The target is the bacterial protein ApaG.

Target sequence: MPQSEATTRGVRVHVSSEYSPAHSEPSRREWFFLYTVTIGNEGDRTVQLLQRHWVITDATGHIEEVRGPGVVGQQPVLRPGESFEYTSGCPLKTPFGSMHGSYQMLLDGGELFEAEIASFALSEPSTEH

Starting minibinder: MNFDEMLDFMIKEMKKFARENGIKLTHLIAVPKTPTIYLFLARFRKGEGKYLEIFVTYNAKKDEMEIETEDIER

Computed backbone of the complex, before any changes:
């Protein structure tokens, strides 16, 4: 199961991805992937997630970017030791690809920084016929 | 429906919506806000710099959903 993890200024971002056969139609060149994101504040200051940015690359090198405020209208405030988890999905036109990105975080006191989402794979499991 | 069942349903419905309207589903987000309230956002690309977002709030206790849409242009 592909995974990635990075910590930026105490904010840990862990991602685990999974191919979804139930929502995929390879005969129509459609591969659907789910990924679960856990954002943890391991620092000693409160942060708030303001914006998300995702870069999704398929096996042909085609790139789709997704930007938006928060996560479904939520801009979680994470005190030291708190975490936030959600599931997301994206379709690809290839059975393989990758994702990376960042979250814009607001520190208490007003400073902004980008918490890294380290690159992880989107991969259909080996299906030898 | 529980969260996993509703997520499955939402993915299928948003893919169907994309096909019927000739637009591309680019991203779907699902948040189990409470044990009975689930939030979903589906984003679709309509053209260069043009997107559609569909927000769904599902109340599993009442089996009711509330749907909002927003056109986005950069």
């Amino acid at each position: 199961m592909p995974q990635s993890e990075a910590t930026t200024r105490g904010v840990r971002v862990h991602v685990s991805s999974e191919y979804s056969p139930a929502h995929s139609e390879p005969s129509r060149r459609e591969w659907f992937f789910l990924y679960t994101v856990t954002i943890g504040n391991e620092g000693d200051r409160t942060v708030q997630l303001l914006q998300r940015h995702w870069v999704i690359t398929d096996a042909t090198g085609h790139i789709e970017e997704v930007r938006g405020p928060g996560v479904v209208g939520q801009q979680p405030v994470l005190r030291p030791g708190e975490s936030f988890e959600y599931t997301s999905g994206c379709p690809l036109k290839t059975p393989f690809g990758s994702m990376h990105g960042s979250y814009q975080m607001l520190l208490d006191g007003g400073e902004l920084f980008e918490a890294e989402i380290a690159s992880f794979a989107l991969s259909e499991p080996s299906t030898e016929h | 429906m529980n969260f996993d069942e509703m997520l499955d349903f939402m993915i299928k419905e948003m893919k169907k919506f994309a096909r019927e309207n000739g637009i591309k589903l680019t991203h779907l987000i699902a948040v189990p806000k409470t044990p009975t309230i689930y939030l979903f956002l589906a984003r679709f690309r309509k053209g260069e710099g043009k997107y559609l977002e569909i927000f769904v709030t599902y109340n599993a206790k009442k089996d009711e959903m509330e749907i909002e849409t927003e056109d986005i242009e950069r």

Every structure and every effect on binding described here is computed, not measured.

Q: What does R43→I do on the binder's second strand?

A: Predicted binding stays about the same, so the starting design remains the running best. The arginine hydrogen-bonds to the backbone of target R67. Isoleucine has no polar group for that job and only grazes target R52 and V66, which suggests the bond is dispensable.

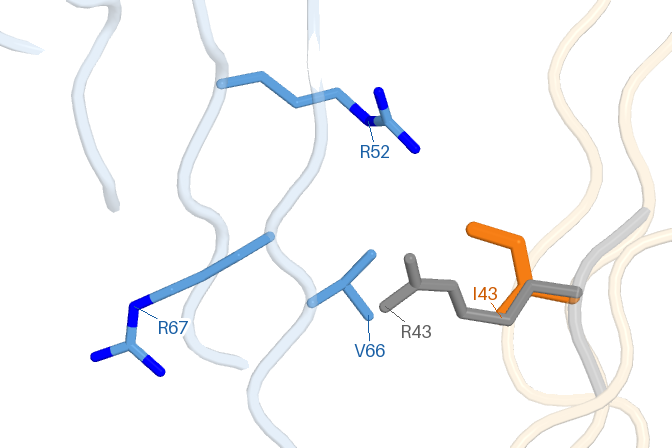
R43→I beside target R52, V66 and R67, with the old side chain in gray, the new one in orange and target residues in blue. In every panel, a dashed line is a polar contact in that particular model; some don't hold up in repeat predictions, and the text doesn't count them.

Q: How does I29→H, on the binder's first strand, fare?

A: The modelled interaction gets weaker, and the change is dropped. Isoleucine rests against target R52, V72 and Y86. Histidine hydrogen-bonds to target R52 and S88 but gives up Y86, while binder H27 and the backbone of binder L28 lose their own bonds to S88. The rigid ring may be too bulky to settle comfortably here, despite finding polar partners.

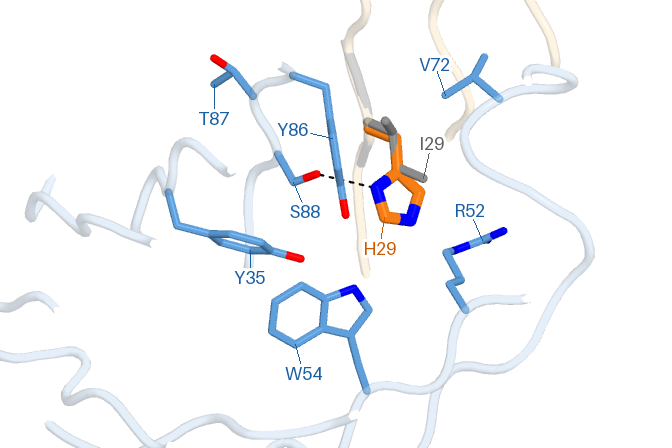
I29→H among target R52, V72, Y86 and S88.

Q: What comes of T26→I, earlier on the same strand?

A: It brings a predicted gain, and this variant becomes the running best. Threonine and isoleucine both lie against target E64, so the new contacts appear elsewhere: binder L25 meets target P91, and binder R74 hydrogen-bonds to the backbone of target R67. Isoleucine keeps the branched shape that suits a strand while adding nonpolar surface, and may help seat this part of the binder.

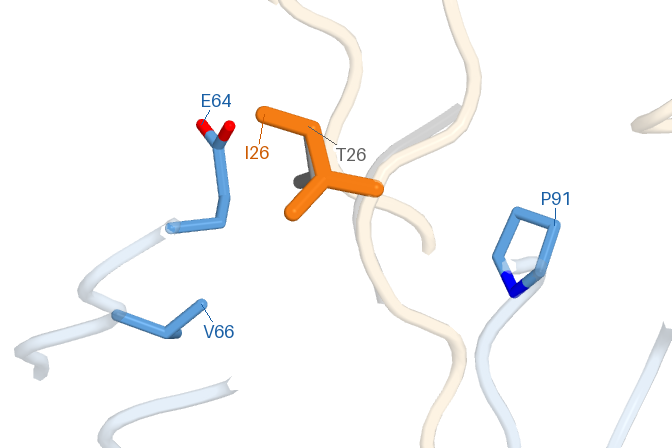
T26→I with target E64, V66 and P91.

Q: With I26 in place, does R19→F in the binder's helix make a difference?

A: The model sees essentially none, and R19 stays. Both side chains only skim target R28. Removing one of two neighboring positive charges can relieve repulsion, but this pair is probably too loosely engaged to matter.

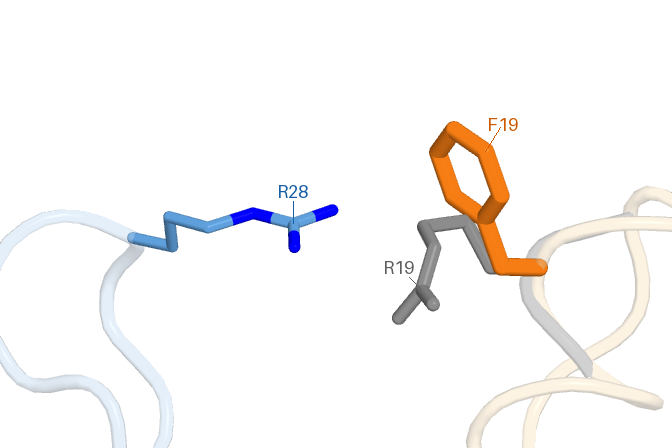
R19→F near target R28.

Q: What happens with I29→S on the first strand?

A: The design is predicted to bind better, so S29 joins I26 in the running best. Serine stays against target V72 and Y86, lets go of R52 and hydrogen-bonds to S88. Around it, binder E53 forms a salt bridge with target R52, binder V31 reaches target Y86, and binder R43 meets target V66. Binder L28 loses its backbone bond to target S88, and binder L39 its contact with target V72.

Histidine also bonds to S88 from this position, so that bond alone cannot explain the gain. Size is a likelier reason: serine supplies a polar group while leaving its neighbors room to settle.

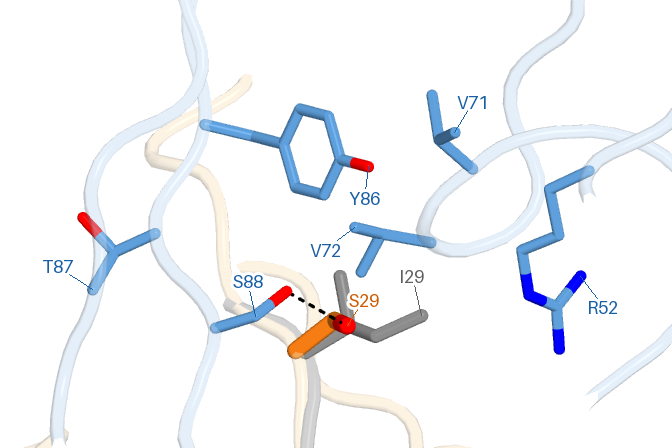
I29→S surrounded by target R52, V72, Y86 and S88.

Q: How does the helix respond to K12→N?

A: The modelled interaction holds steady, and the change is not kept. Binder K12 leans on target H23, which the shorter asparagine hardly reaches. That particular contact seems to contribute little.

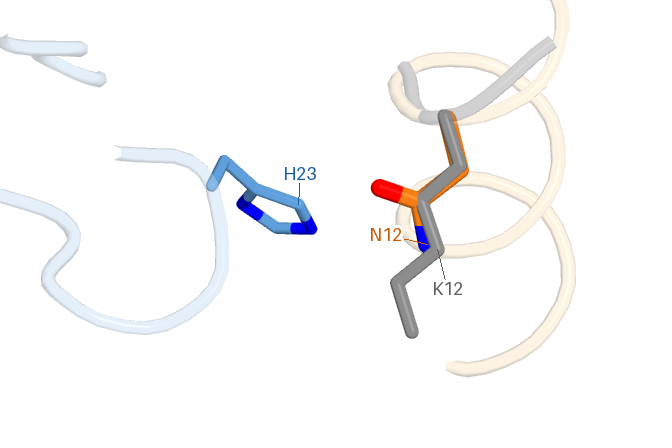
K12→N next to target H23.

Q: What is the effect of H27→Q on the first strand?

A: This variant is more likely to bind, by the model, and the running best now carries I26, Q27 and S29. Histidine hydrogen-bonds to target Y35 and touches target V66. Glutamine keeps the bond and loses the V66 contact. A flexible amide might meet the tyrosine at a more comfortable angle than a ring does, though the contacts themselves do not explain the gain.

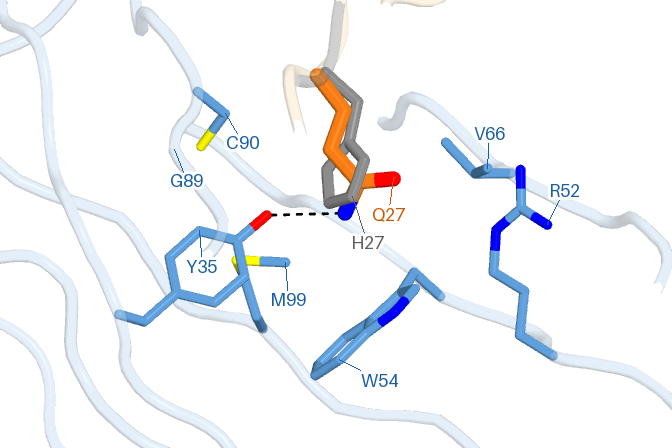
H27→Q with target Y35, W54, V66 and their neighbors.

Q: What does reversing a charge in the helix with K12→E do?

A: The prediction is level with the running best, which keeps K12. Glutamate lies against target H23, as lysine does, and adds a hydrogen bond to it. Such a bond may be worth little if it merely replaces bonds to water.

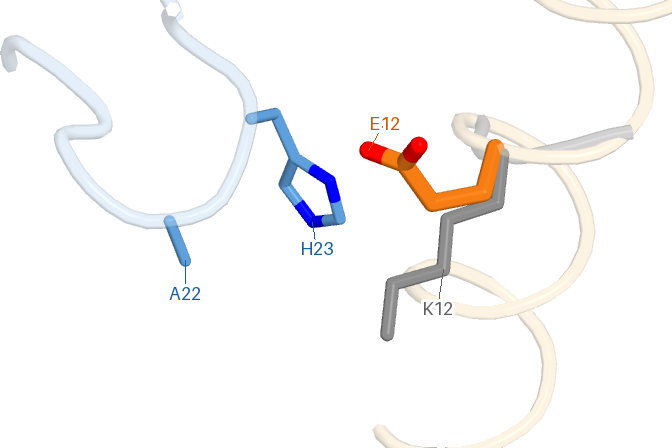
K12→E alongside target A22 and H23.

Q: How about F55→V, on the binder's third strand?

A: There is no appreciable predicted gain or loss, and F55 is retained. The phenylalanine only brushes target V72 and G73, and valine makes no lasting contact with the target. Binder R74 also ends up near the like charge of target R67, with no evident net cost.

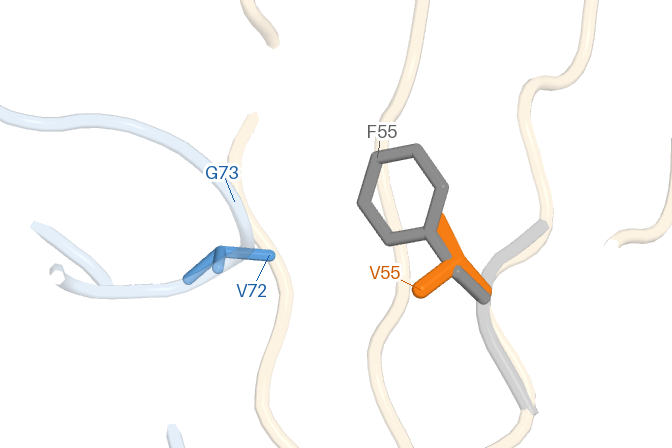
F55→V near target V72 and G73.

Q: Where does Y51→W, also on the third strand, leave the design?

A: Predicted binding is about where it was, so the tyrosine stays. Binder Y51 has only a glancing contact with target E64, and tryptophan finds no steady partner at all. A larger ring presumably adds little when it has no target surface to cover.

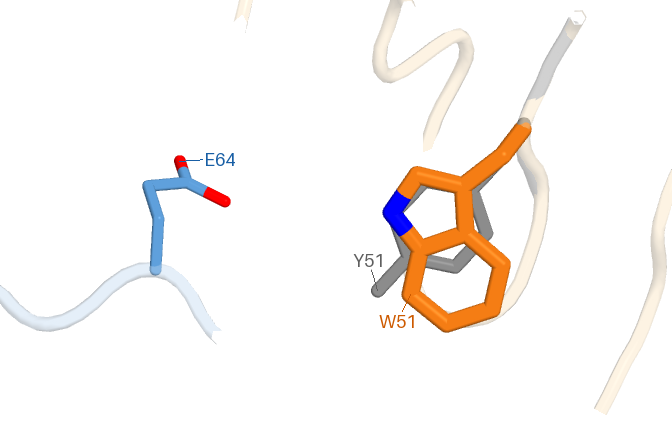
Y51→W with target E64.

Q: What does the model make of K12→R in the helix?

A: It rates the two designs about equally, and the running best is unchanged. Arginine keeps both lysine's positive charge and its contact with target H23. With asparagine and glutamate also tolerated, binder position 12 appears indifferent to charge.

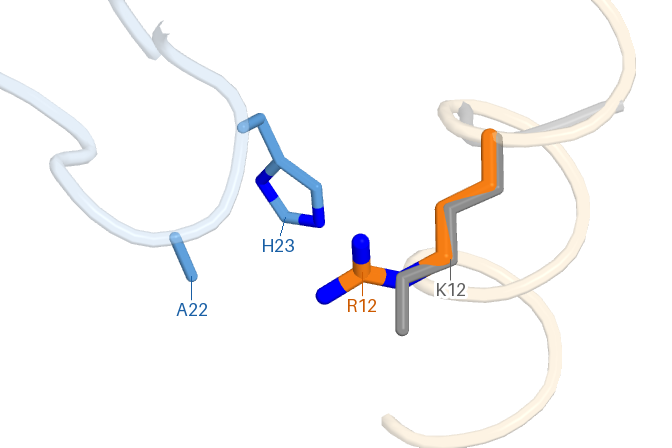
K12→R beside target A22 and H23.

Q: How does L39→R on the second strand turn out?

A: The modelled interaction is much the same, and the change is set aside. Leucine sits against target Q74, whereas arginine only grazes Q74 and V72. Burying a charge is usually costly, so this tolerance suggests a site with access to water.

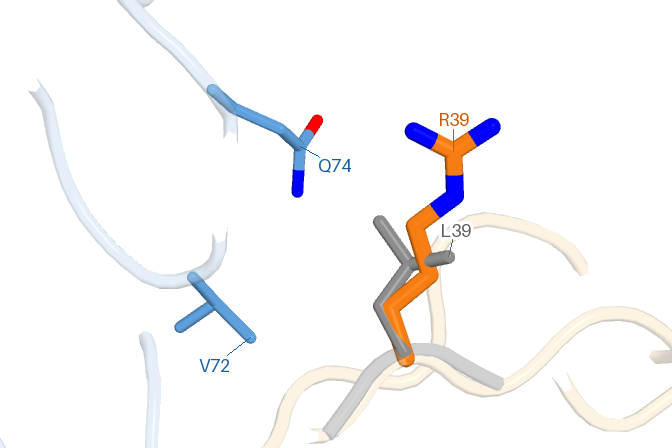
L39→R near target V72 and Q74.

Q: What follows from I11→H in the helix?

A: The result is a large predicted loss, and I11 stays. Isoleucine nestles against target H23 and F32. Histidine touches both and adds a hydrogen bond to H23, but binder K12 loses that target histidine and binder L25 loses target P91. New contacts from binder L28 and S29 to target S88, and from binder F55 to target G73, do not compensate.

The likely explanation is that the patch by target F32 needs a nonpolar partner, and that a polar ring there shifts how the binder sits.

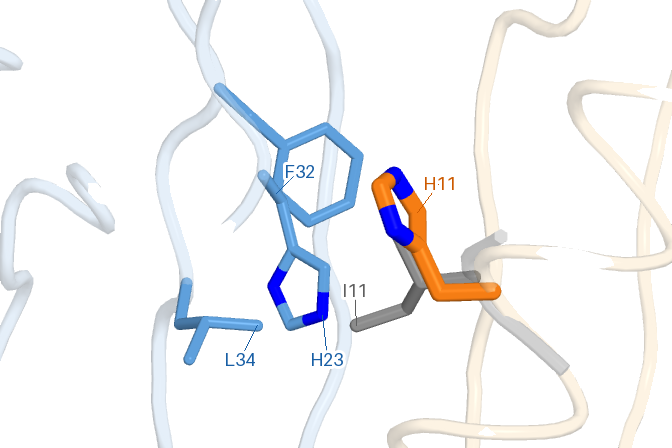
I11→H against target H23, F32 and L34.

Q: Does K33→R, toward the end of the first strand, alter the prediction?

A: Hardly at all, so the running best keeps its lysine. Both side chains lie along target Q74, and arginine also hydrogen-bonds to it. As at binder position 12, an extra polar contact brings no clear computed benefit.

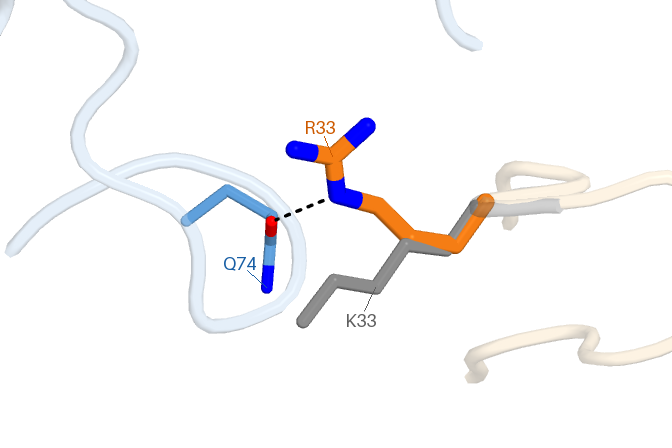
K33→R next to target Q74.

Q: What about L28→M, in the middle of that strand?

A: The variant is predicted to bind about as well as the running best and is not carried forward. Either residue pairs its backbone with that of target G89. Methionine adds packing against target F32, S88 and G89, plus a backbone hydrogen bond to S88. Binder Q27 also gains target W54 and V66, and binder S29 presses against S88. The contacts leave it unclear why this fuller interface earns nothing.

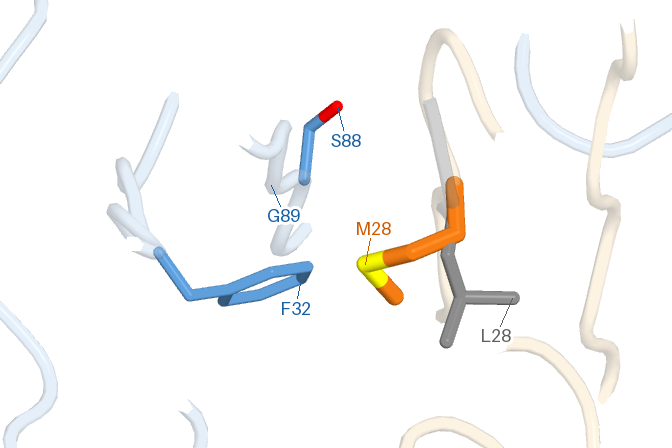
L28→M with target F32, S88 and G89.

Q: How does V31→Y on the first strand compare?

A: It comes out roughly even in the model, and V31 remains. Valine covers target V72 and Y86, and tyrosine extends that footprint to Q74 and F84. The site evidently has room for a ring, but valine may already supply the nonpolar contact that counts.

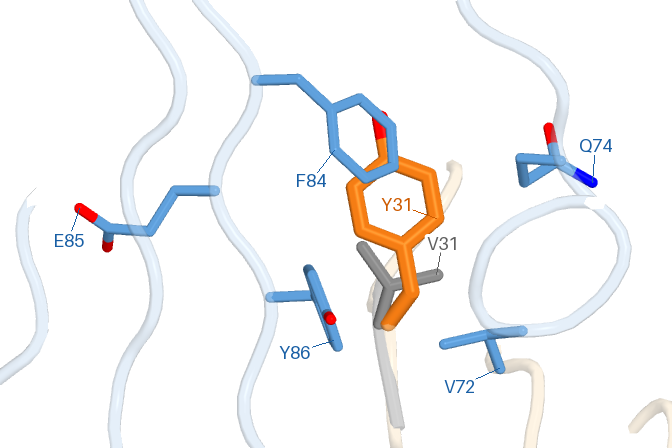
V31→Y among target V72, Q74, F84 and Y86.

Q: What happens when K33→L removes a charge from the first strand?

A: Predicted binding scarcely moves, and the lysine is kept. Leucine rests on target Q74 just as lysine and arginine do, so this contact does not seem to depend on a positive charge.

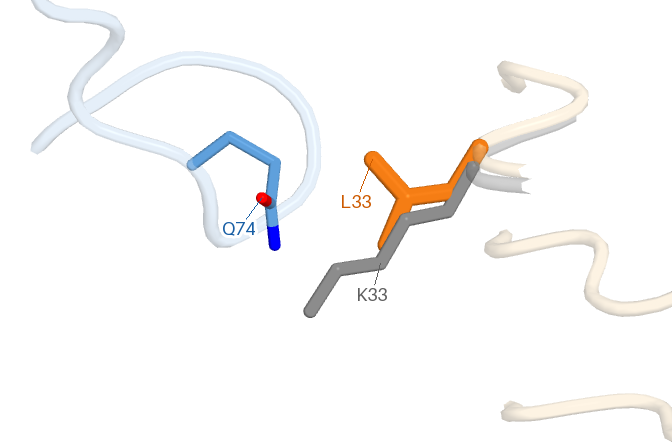
K33→L beside target Q74.

Q: What does R43→Y do on the second strand?

A: The modelled interaction is neither clearly stronger nor weaker, so R43 stays. In the running best, this arginine touches target V66 and hydrogen-bonds to the backbone of target R67, but sits near the positive charge of target R52. Tyrosine keeps V66 and sheds both the bond and the like-charge pairing, while binder Q27 picks up a contact with V66. These effects may cancel, or each may simply be small.

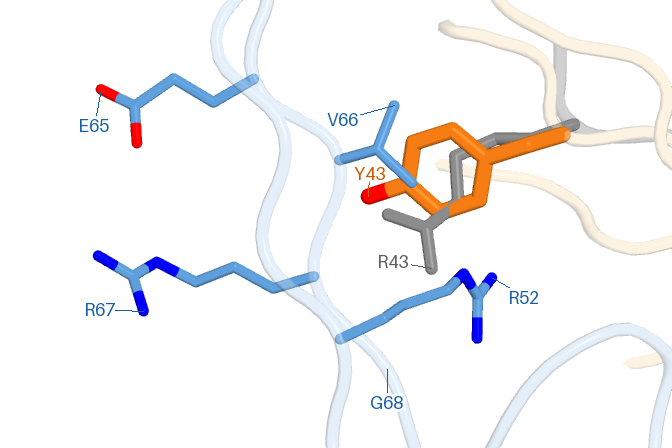
R43→Y with target R52, V66 and R67.

The best design overall carries T26→I + H27→Q + I29→S. It is predicted to bind far better than the starting design, and its interface is modelled with confidence.

Final sequence: MNFDEMLDFMIKEMKKFARENGIKLIQLSAVPKTPTIYLFLARFRKGEGKYLEIFVTYNAKKDEMEIETEDIER

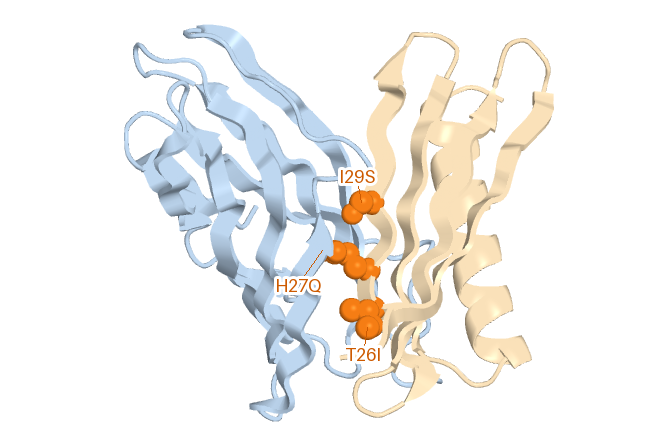
The whole final complex, with the target in pale blue, the binder in pale orange and the side chains of T26→I + H27→Q + I29→S as orange spheres.

So what does ApaG want from a binder? The predictions favor a strand that pairs with the target's own, here through backbone hydrogen bonds from binder L28 and A30 to target G89 and T87. All the retained changes lie on this strand. Binder position 26 prefers isoleucine to threonine beside target E64, position 27 prefers glutamine to histidine as a partner for target Y35, and position 29 does best with a small polar side chain that reaches target S88. Nonpolar contacts support this pairing: binder V31 covers target V72 and Y86, and binder I11 in the helix meets target H23 and F32.

The predictions argue against histidine at binder position 29, and most strongly against it at position 11, which appears to need a hydrophobic side chain. Binder positions 12, 19, 33, 39, 43, 51 and 55 tolerate the replacements tried, as do 28 and 31, where extra contacts bring no predicted gain. Adding hydrogen bonds or bulk for their own sake is therefore a poor guide. The model favors a nonpolar anchor by target F32 and a paired strand whose side chains fit the space available.